# Shaping a minibinder for a peptidoglycan binding-like domain

The target is a protein from Streptomycetaceae that contains a peptidoglycan binding-like domain, and the sequence used here may be only one domain of it.

Target sequence: MRLDRIGKRAAVLMVTGLLGAGVCAGPAQASPSAGYIGDGYGNNSHGVWCVQHLVNDVAAGHGKGRPLAEDGVWGPNTKSWVRWYQGIDGRTQDGIVGRDTGGDLLLDGDQYYGGWNYCYTYVPSHF

Its site is formed by helices and loops rich in aromatic side chains. Against it lies a 71-residue minibinder, two helices joined by a long loop.

Starting binder: SEERLQRERYRLMGEAIRENQENNAGLITPPGEEPIPPGSKKYEENKEKMKEPLRKQQAKLQRKLDELEAQ

Here is the predicted structure of the unmutated complex.
């Protein structure tokens, strides 16, 4: 409980100096080194699936059903719903899942299978 | 400084998540494979098995964050 509030508050309040690149000598670190997702990025199908799944989780909590096909394919509908999420999350609505949007999704969506587990590998964040 | 504290918070969060993933290694779809369909029986069973380890990991992280903030 408190972790979610602390994480959200910290994410909202922490704007500068946070370039934890996640560059490690060991095996690929998950979220800090995960690629951005959006127009013009590589859009690994597992990362796109994660964005779709996590946005759907948030949308369901807002009474919007689960509007995205969780097919791992980036397209205009996925971009539109990412922008919807960014709007309610208080972020720039550019449709790009970078470390800010990604970190928020990882903490807001399914914590048992998605953000704390499978999706940490594929969605960028500062942690 | 505040910047150093925020970097340490992020480091602790990442560490906790990676440890949680290790705790769940037999329940998480391996990297590069398709996720278990949400809503399926296997998904719900695995999600239930993850609840207690996740709660413990989050409590451990919270204690570390509290200790950090007390400095």

Every structure and binding effect described here is computed, and none is measured. Each mutant is built on and compared with the template, meaning the best design so far.

## The helices and their surroundings

What happens to affinity when Leu54Lys is introduced into the binder? Predicted affinity falls, and the starting design remains the template. Leu54, in the second helix, rests against target Gln111 and Trp116. Lysine reaches the same residues, but the binder shifts. A charged tip probably suits this place beside a tryptophan ring less well than a hydrocarbon does.

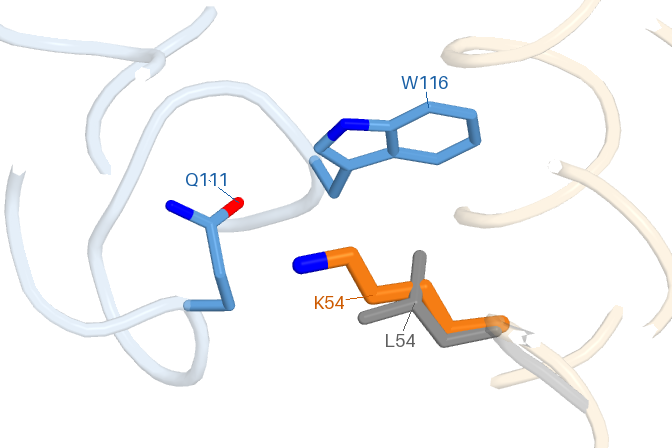
Leu54Lys beside target Gln111 and Trp116, with the old binder laid onto the new pose, the old side chain gray, the new one orange and target residues blue. Only one of the repeated predictions is pictured each time, with dashes for its possible hydrogen bonds; only those that persist from model to model count as bonds in the text.

Would swapping the template for a mutant with Glu3Ile, Tyr10Asn and Leu61Tyr improve our hit? No, the prediction is a large setback. In the first helix, Tyr10 lies against target His126 and Phe127, which asparagine only grazes. In the second, position 61 loses target Trp116, while position 3 has no lasting contact either way. Lost packing is a plausible cause, though no single substitution can be blamed.

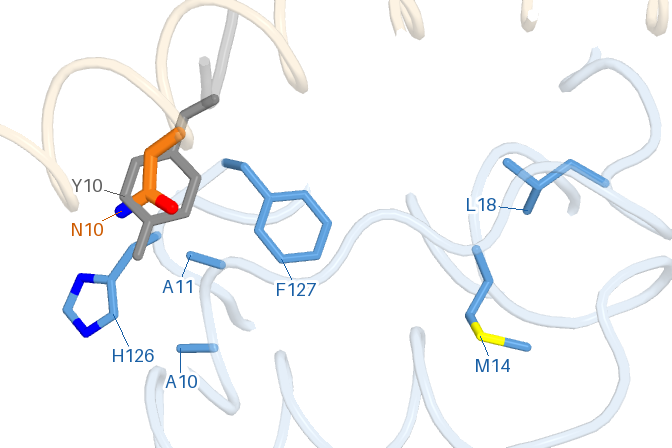
Tyr10Asn with nearby target residues, including His126 and Phe127.

Does a mutant with Glu3Ala, Glu34Asp and Leu65Gln gain or lose affinity? It gains predicted affinity and becomes the template. Gln65, in the second helix, meets target Leu13 and Thr16, where leucine has no stable partner. In the loop, Asp34 brushes target Tyr118 as well as His46, and position 3 stays out of contact. The added reach may help, but the three substitutions share the credit.

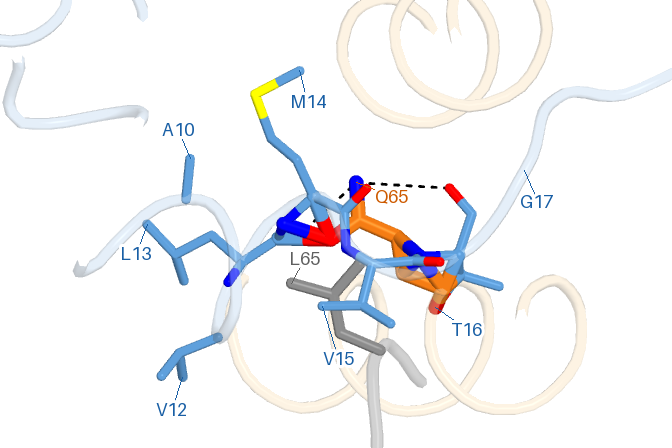
Leu65Gln beside the target stretch that includes Leu13 and Thr16.

If we made Arg18Glu, Gln21Phe and Met50Ile together, would the binder lose grip? Yes, its grip is expected to loosen greatly. In the template, Arg18 hydrogen bonds to target Tyr120, Gln21 bonds to the backbone of target Asn117, and Met50 leans on target Tyr112. The mutant cannot be placed reliably, so we cannot tell whether reversed charge, lost hydrogen bonds or altered shape matters most.

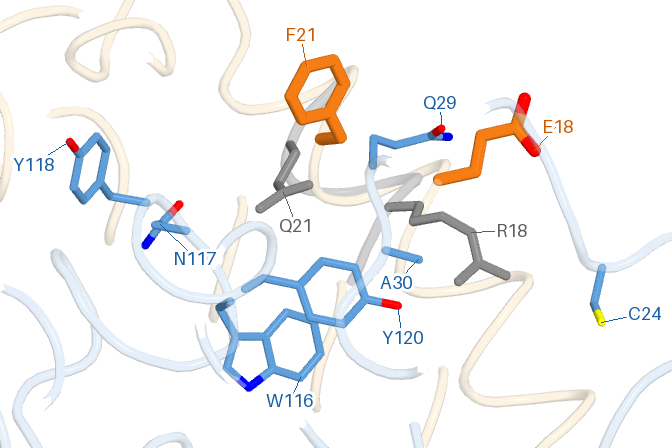
Arg18Glu and Gln21Phe laid onto the earlier design's pose, near target Trp116, Asn117 and Tyr120.

What does Glu22Arg do to affinity? Computed affinity holds steady, and the template keeps Glu22. Neither side chain at this first-helix position engages the target consistently, which may be why even a charge reversal passes unnoticed.

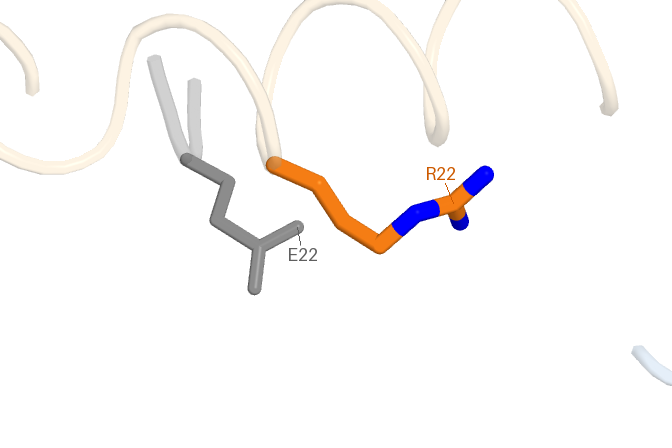
Glu22Arg, with no target residue close enough to draw.

## Target Trp116 and the binder's loop

Would Asn20Phe improve our hit? Yes, it is a predicted improvement, and this mutant becomes the template. Asn20, in the first helix, touches target Trp116 and hydrogen bonds to its backbone. Phenylalanine gives up that bond and sets a ring against the tryptophan. As the binder resettles, its Gln21 bonds to that backbone instead, and the backbones of its Leu27 and Thr29 bond to target Asn117. Aromatic packing and the new seating may both contribute.

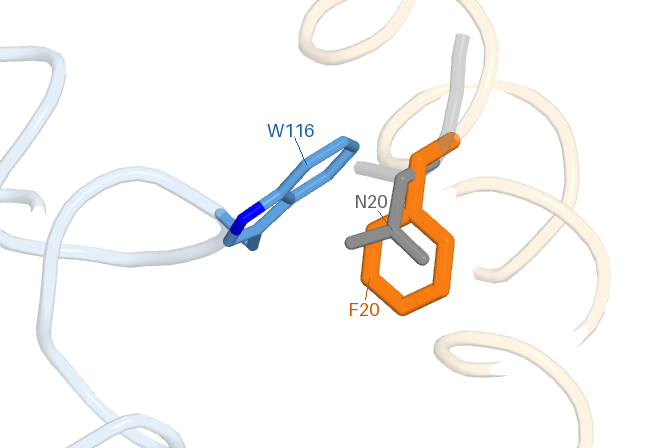
Asn20Phe beside target Trp116, with the old binder laid onto the new pose.

Does Pro35Ser gain or lose affinity relative to the template? It loses a great deal in the prediction. Pro35, in the loop, nestles among target Trp49, Tyr113 and Tyr118, whereas serine holds on to none of them. The binder moves, and its Thr29 loses a hydrogen bond to target Tyr113. Proline probably supplies both a nonpolar surface for those rings and stiffness for the loop.

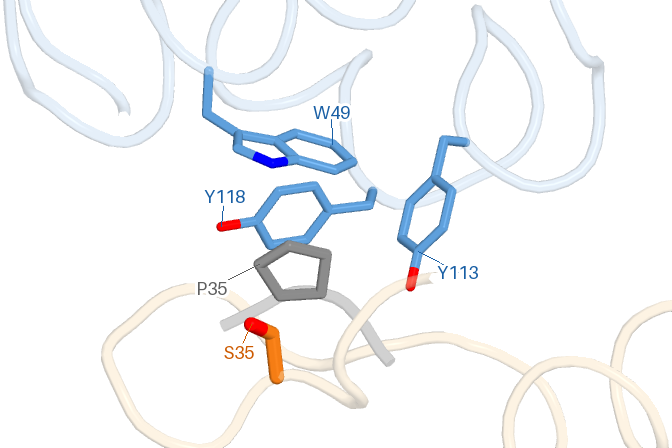
Pro35Ser among target Trp49, Tyr113 and Tyr118.

Would a mutant carrying Arg9Leu, Glu22Lys and Leu54Val lose grip? No, its modelled grip stays about the same, and the template is kept. Positions 9 and 22 remain off the interface, while Val54 keeps target Trp116 but loses Gln111. Elsewhere, binder Glu69 gains a salt bridge to target Arg9 and binder Leu61 leaves target Trp116, so gains and losses may cancel.

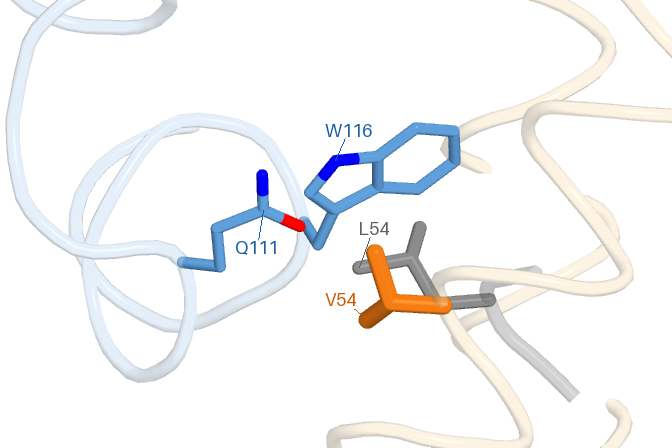
Leu54Val beside target Gln111 and Trp116.

What happens when Glu8Arg, Ile28Val and Gln57Leu enter together? Predicted affinity falls sharply. Position 8 has no lasting partner, the shorter Val28 in the loop only skims target Asn117, and Leu57 still meets target Trp116. The binder shifts, parting its Met13 from target Leu107 and its Ala16 from target Trp116. The disturbance spreads beyond the substituted positions, and we cannot trace it to any one of them.

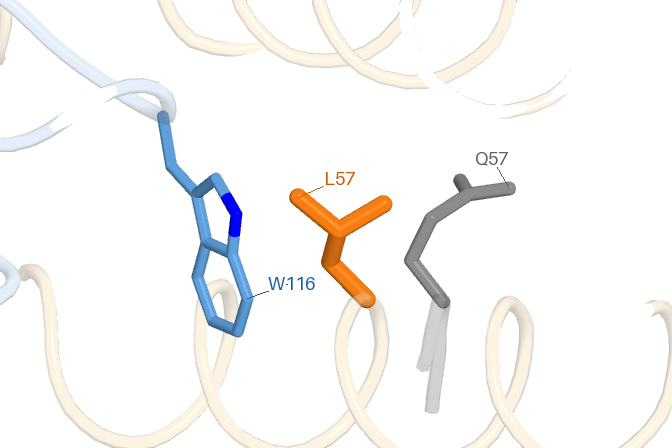
Gln57Leu beside target Trp116.

Would trading the template for the Phe20Leu mutant be an improvement? No, it is a computed setback. Leucine still lies against target Trp116, though the binder sits differently. Being hydrophobic is apparently only part of the requirement, and a flat ring may match the tryptophan better than a branched chain.

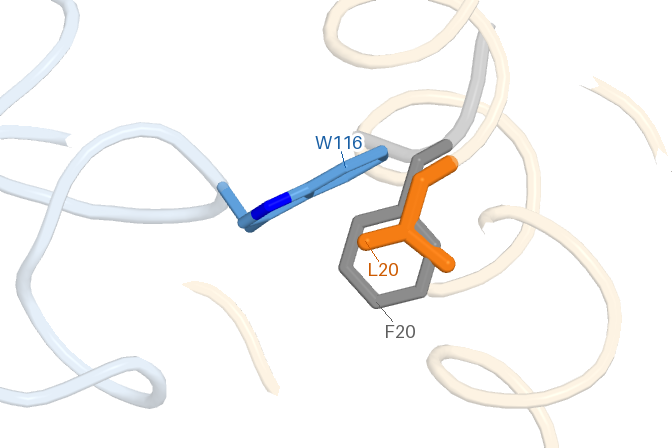
Phe20Leu beside target Trp116.

Is affinity gained or lost with Asp34Thr? The prediction is a loss. Asp34 makes only glancing contact with target His46 and Tyr118, and threonine makes none that persists. The carboxylate may favor the nearby histidine or help shape the loop, but such light contacts leave the reason uncertain.

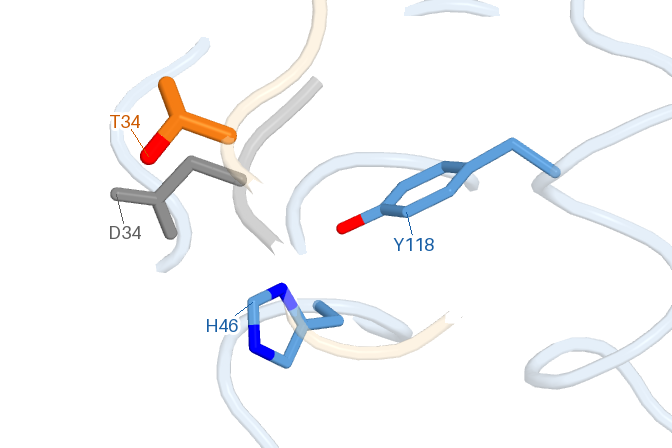
Asp34Thr near target His46 and Tyr118.

If we made Ile36Ser, would the binder lose grip? Yes, its predicted grip loosens. This loop position bonds to target Tyr113 through its backbone, and serine preserves that bond. Yet the binder shifts, its Thr29 loses the bond to target Tyr113, and its Pro31 leaves target Thr121. A side chain can seemingly matter by positioning its neighbors.

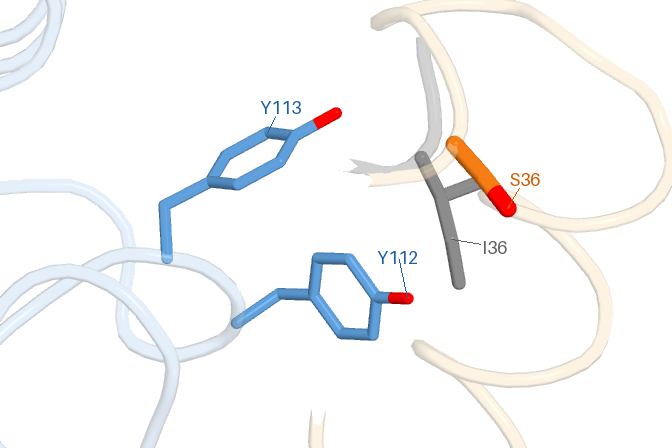
Ile36Ser beside target Tyr112 and Tyr113.

## Along the first helix and into the loop

How does affinity respond to Ile17Asn, Arg18Ile and Ile36Trp together? It is predicted to fall steeply. Ile17 fits among target Gly115, Trp116, Tyr120 and Phe127, of which polar asparagine keeps only Trp116 and Tyr120. Ile18 cannot make arginine's hydrogen bond to target Tyr120. Trp36 adds contact with target Tyr112, but the binder shifts and loses hydrogen bonds elsewhere. Any of the three substitutions could contribute.

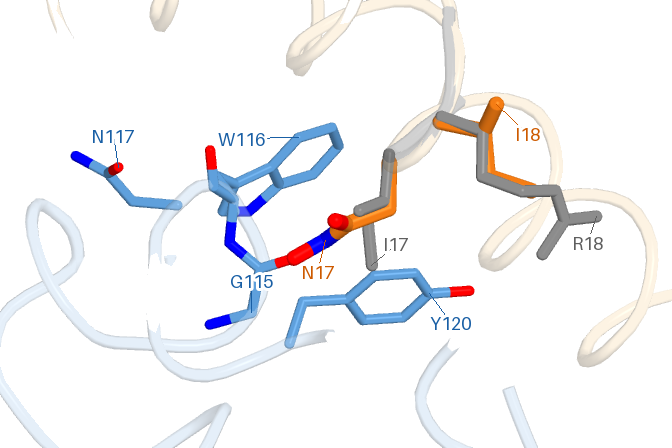
Ile17Asn and Arg18Ile near target Gly115, Trp116, Asn117 and Tyr120, with the old binder laid onto the new pose.

Would Arg9Leu alone improve our hit? No, it is modelled as a lateral change, and the template keeps its Arg9. The binder's placement alters, but neither side chain settles against the target, so leucine's nonpolar surface presumably has nothing to gain.

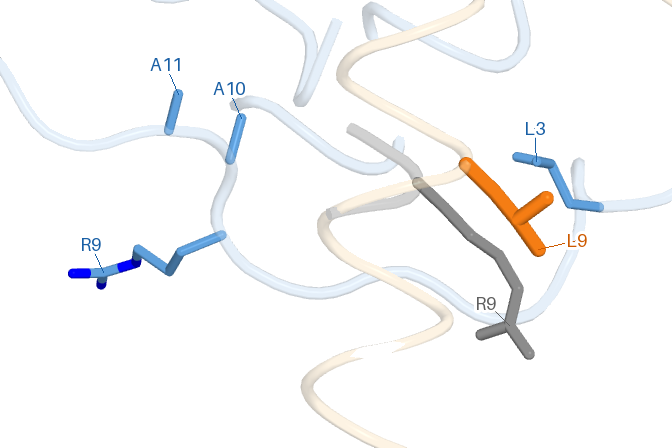
Binder Arg9Leu near target Leu3, Arg9, Ala10 and Ala11.

Does a mutant with Arg7Trp, Met13Leu and Glu22Leu gain or lose affinity? It loses heavily in the prediction, and no trustworthy bound arrangement emerges. Of these template residues, only Met13 engages the target, at Leu107 and Phe127. That makes the loss of its long, flexible chain a suspect, although the new hydrophobic groups at positions 7 and 22 could also be responsible.

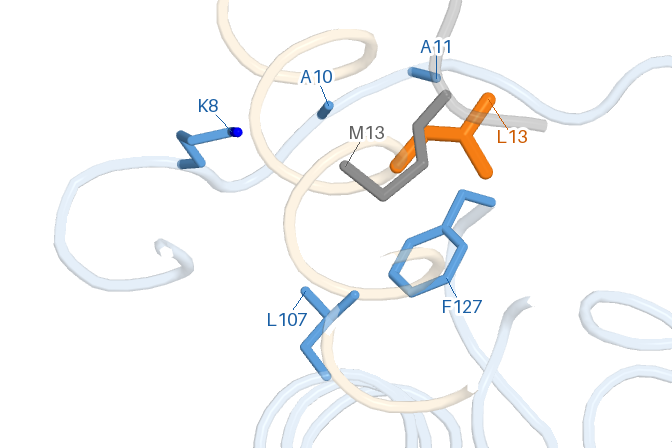
Met13Leu laid onto the earlier design's pose, near target residues including Leu107 and Phe127.

With Asp34Tyr, Lys47Leu and Met50Gln, would the binder lose grip? Yes, its computed grip loosens. Tyr34 hydrogen bonds to target Ser45 and lies against His46 and Trp49, and Gln50 adds a bond to the backbone of target Tyr112. However, Leu47 in the second helix forfeits a salt bridge to target Asp110, and binder Leu27, Thr29 and Pro31 lose contacts. New contacts need not repay what a mutant gives up.

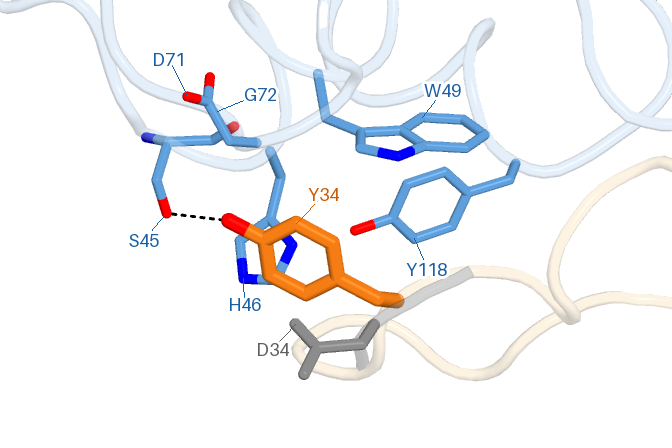
Asp34Tyr near target Ser45, His46 and Trp49, with the old binder laid onto the new pose.

What happens to affinity when Gln21Thr is introduced? Predicted affinity rises, and this mutant becomes the template. Gln21 hydrogen bonds to the backbones of target Trp116 and Asn117, while threonine only just reaches Trp116. Binder Leu27 also loses its bond to target Asn117. The contacts do not explain the gain, though a shorter side chain might be easier to accommodate here.

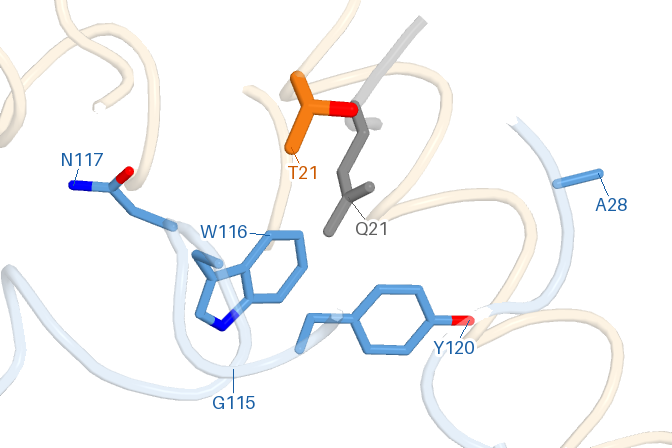
Gln21Thr near target residues including Trp116, Asn117 and Tyr120.

Would replacing this template with its Phe20Tyr mutant improve our hit? No, a setback is predicted, so Phe20 stays. Both rings rest on target Trp116, and the contacts reveal no difference. One possibility is that the added hydroxyl sheds some water without finding a partner in return.

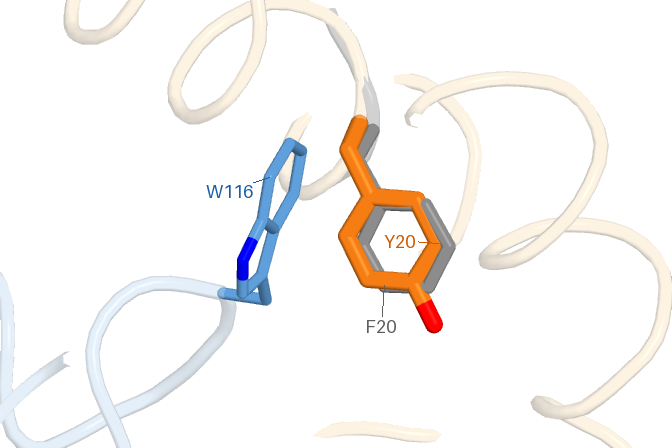
Phe20Tyr beside target Trp116.

Does Pro31Leu gain or lose affinity? It loses much of the template's predicted affinity. Pro31, in the loop, touches target Thr121, and leucine reaches Tyr122 as well. But the binder shifts, and its Thr29 loses both its packing against target Tyr113 and its backbone bond to target Asn117. Proline's restraint on the loop is probably worth more than the extra contact.

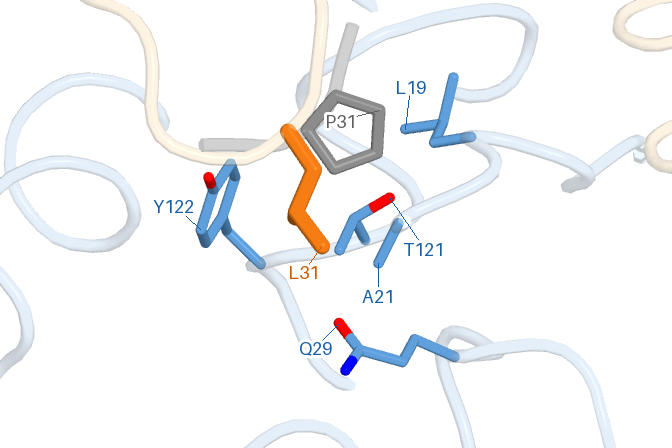
Pro31Leu near target residues including Thr121 and Tyr122.

## The whole interface

The best design overall is the template established by Gln21Thr, which also carries Glu3Ala, Asn20Phe, Glu34Asp and Leu65Gln. It is predicted to bind far better than the starting design, and its interface is modelled with confidence.

Final binder: SEARLQRERYRLMGEAIREFTENNAGLITPPGEDPIPPGSKKYEENKEKMKEPLRKQQAKLQRKQDELEAQ

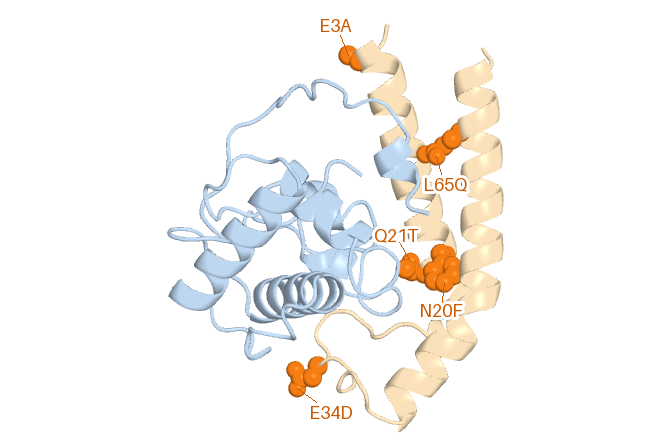
The whole final complex, with the target pale blue, the binder pale orange and side chains that differ from the start as orange spheres.

So what does this target want from a binder? The predictions favor a largely nonpolar cradle for target Trp116, formed here by binder Ala16, Ile17, Phe20, Leu54, Gln57, Gln58 and Leu61. At position 20 they prefer phenylalanine to asparagine, leucine or tyrosine, and at position 21 they prefer compact threonine to glutamine. Position 54 does better with leucine than with charged lysine.

In the binder's loop, the predictions favor proline at 31 and 35, the latter set among target Trp49, Tyr113 and Tyr118. They also favor aspartate over threonine at 34 and isoleucine over serine at 36. Evidence for keeping binder Tyr10, Met13 and Ile17 against target Phe127, binder Arg18 on target Tyr120, and binder Lys47 beside target Asp110 is less direct, because each changes only alongside other substitutions.

The substitutions tried alone at binder positions 9 and 22 make little computed difference. What the predictions discourage is removing those loop prolines, adding charge or polarity at positions 20 and 54, and gaining a local contact at the cost of the loop's existing hold on the target.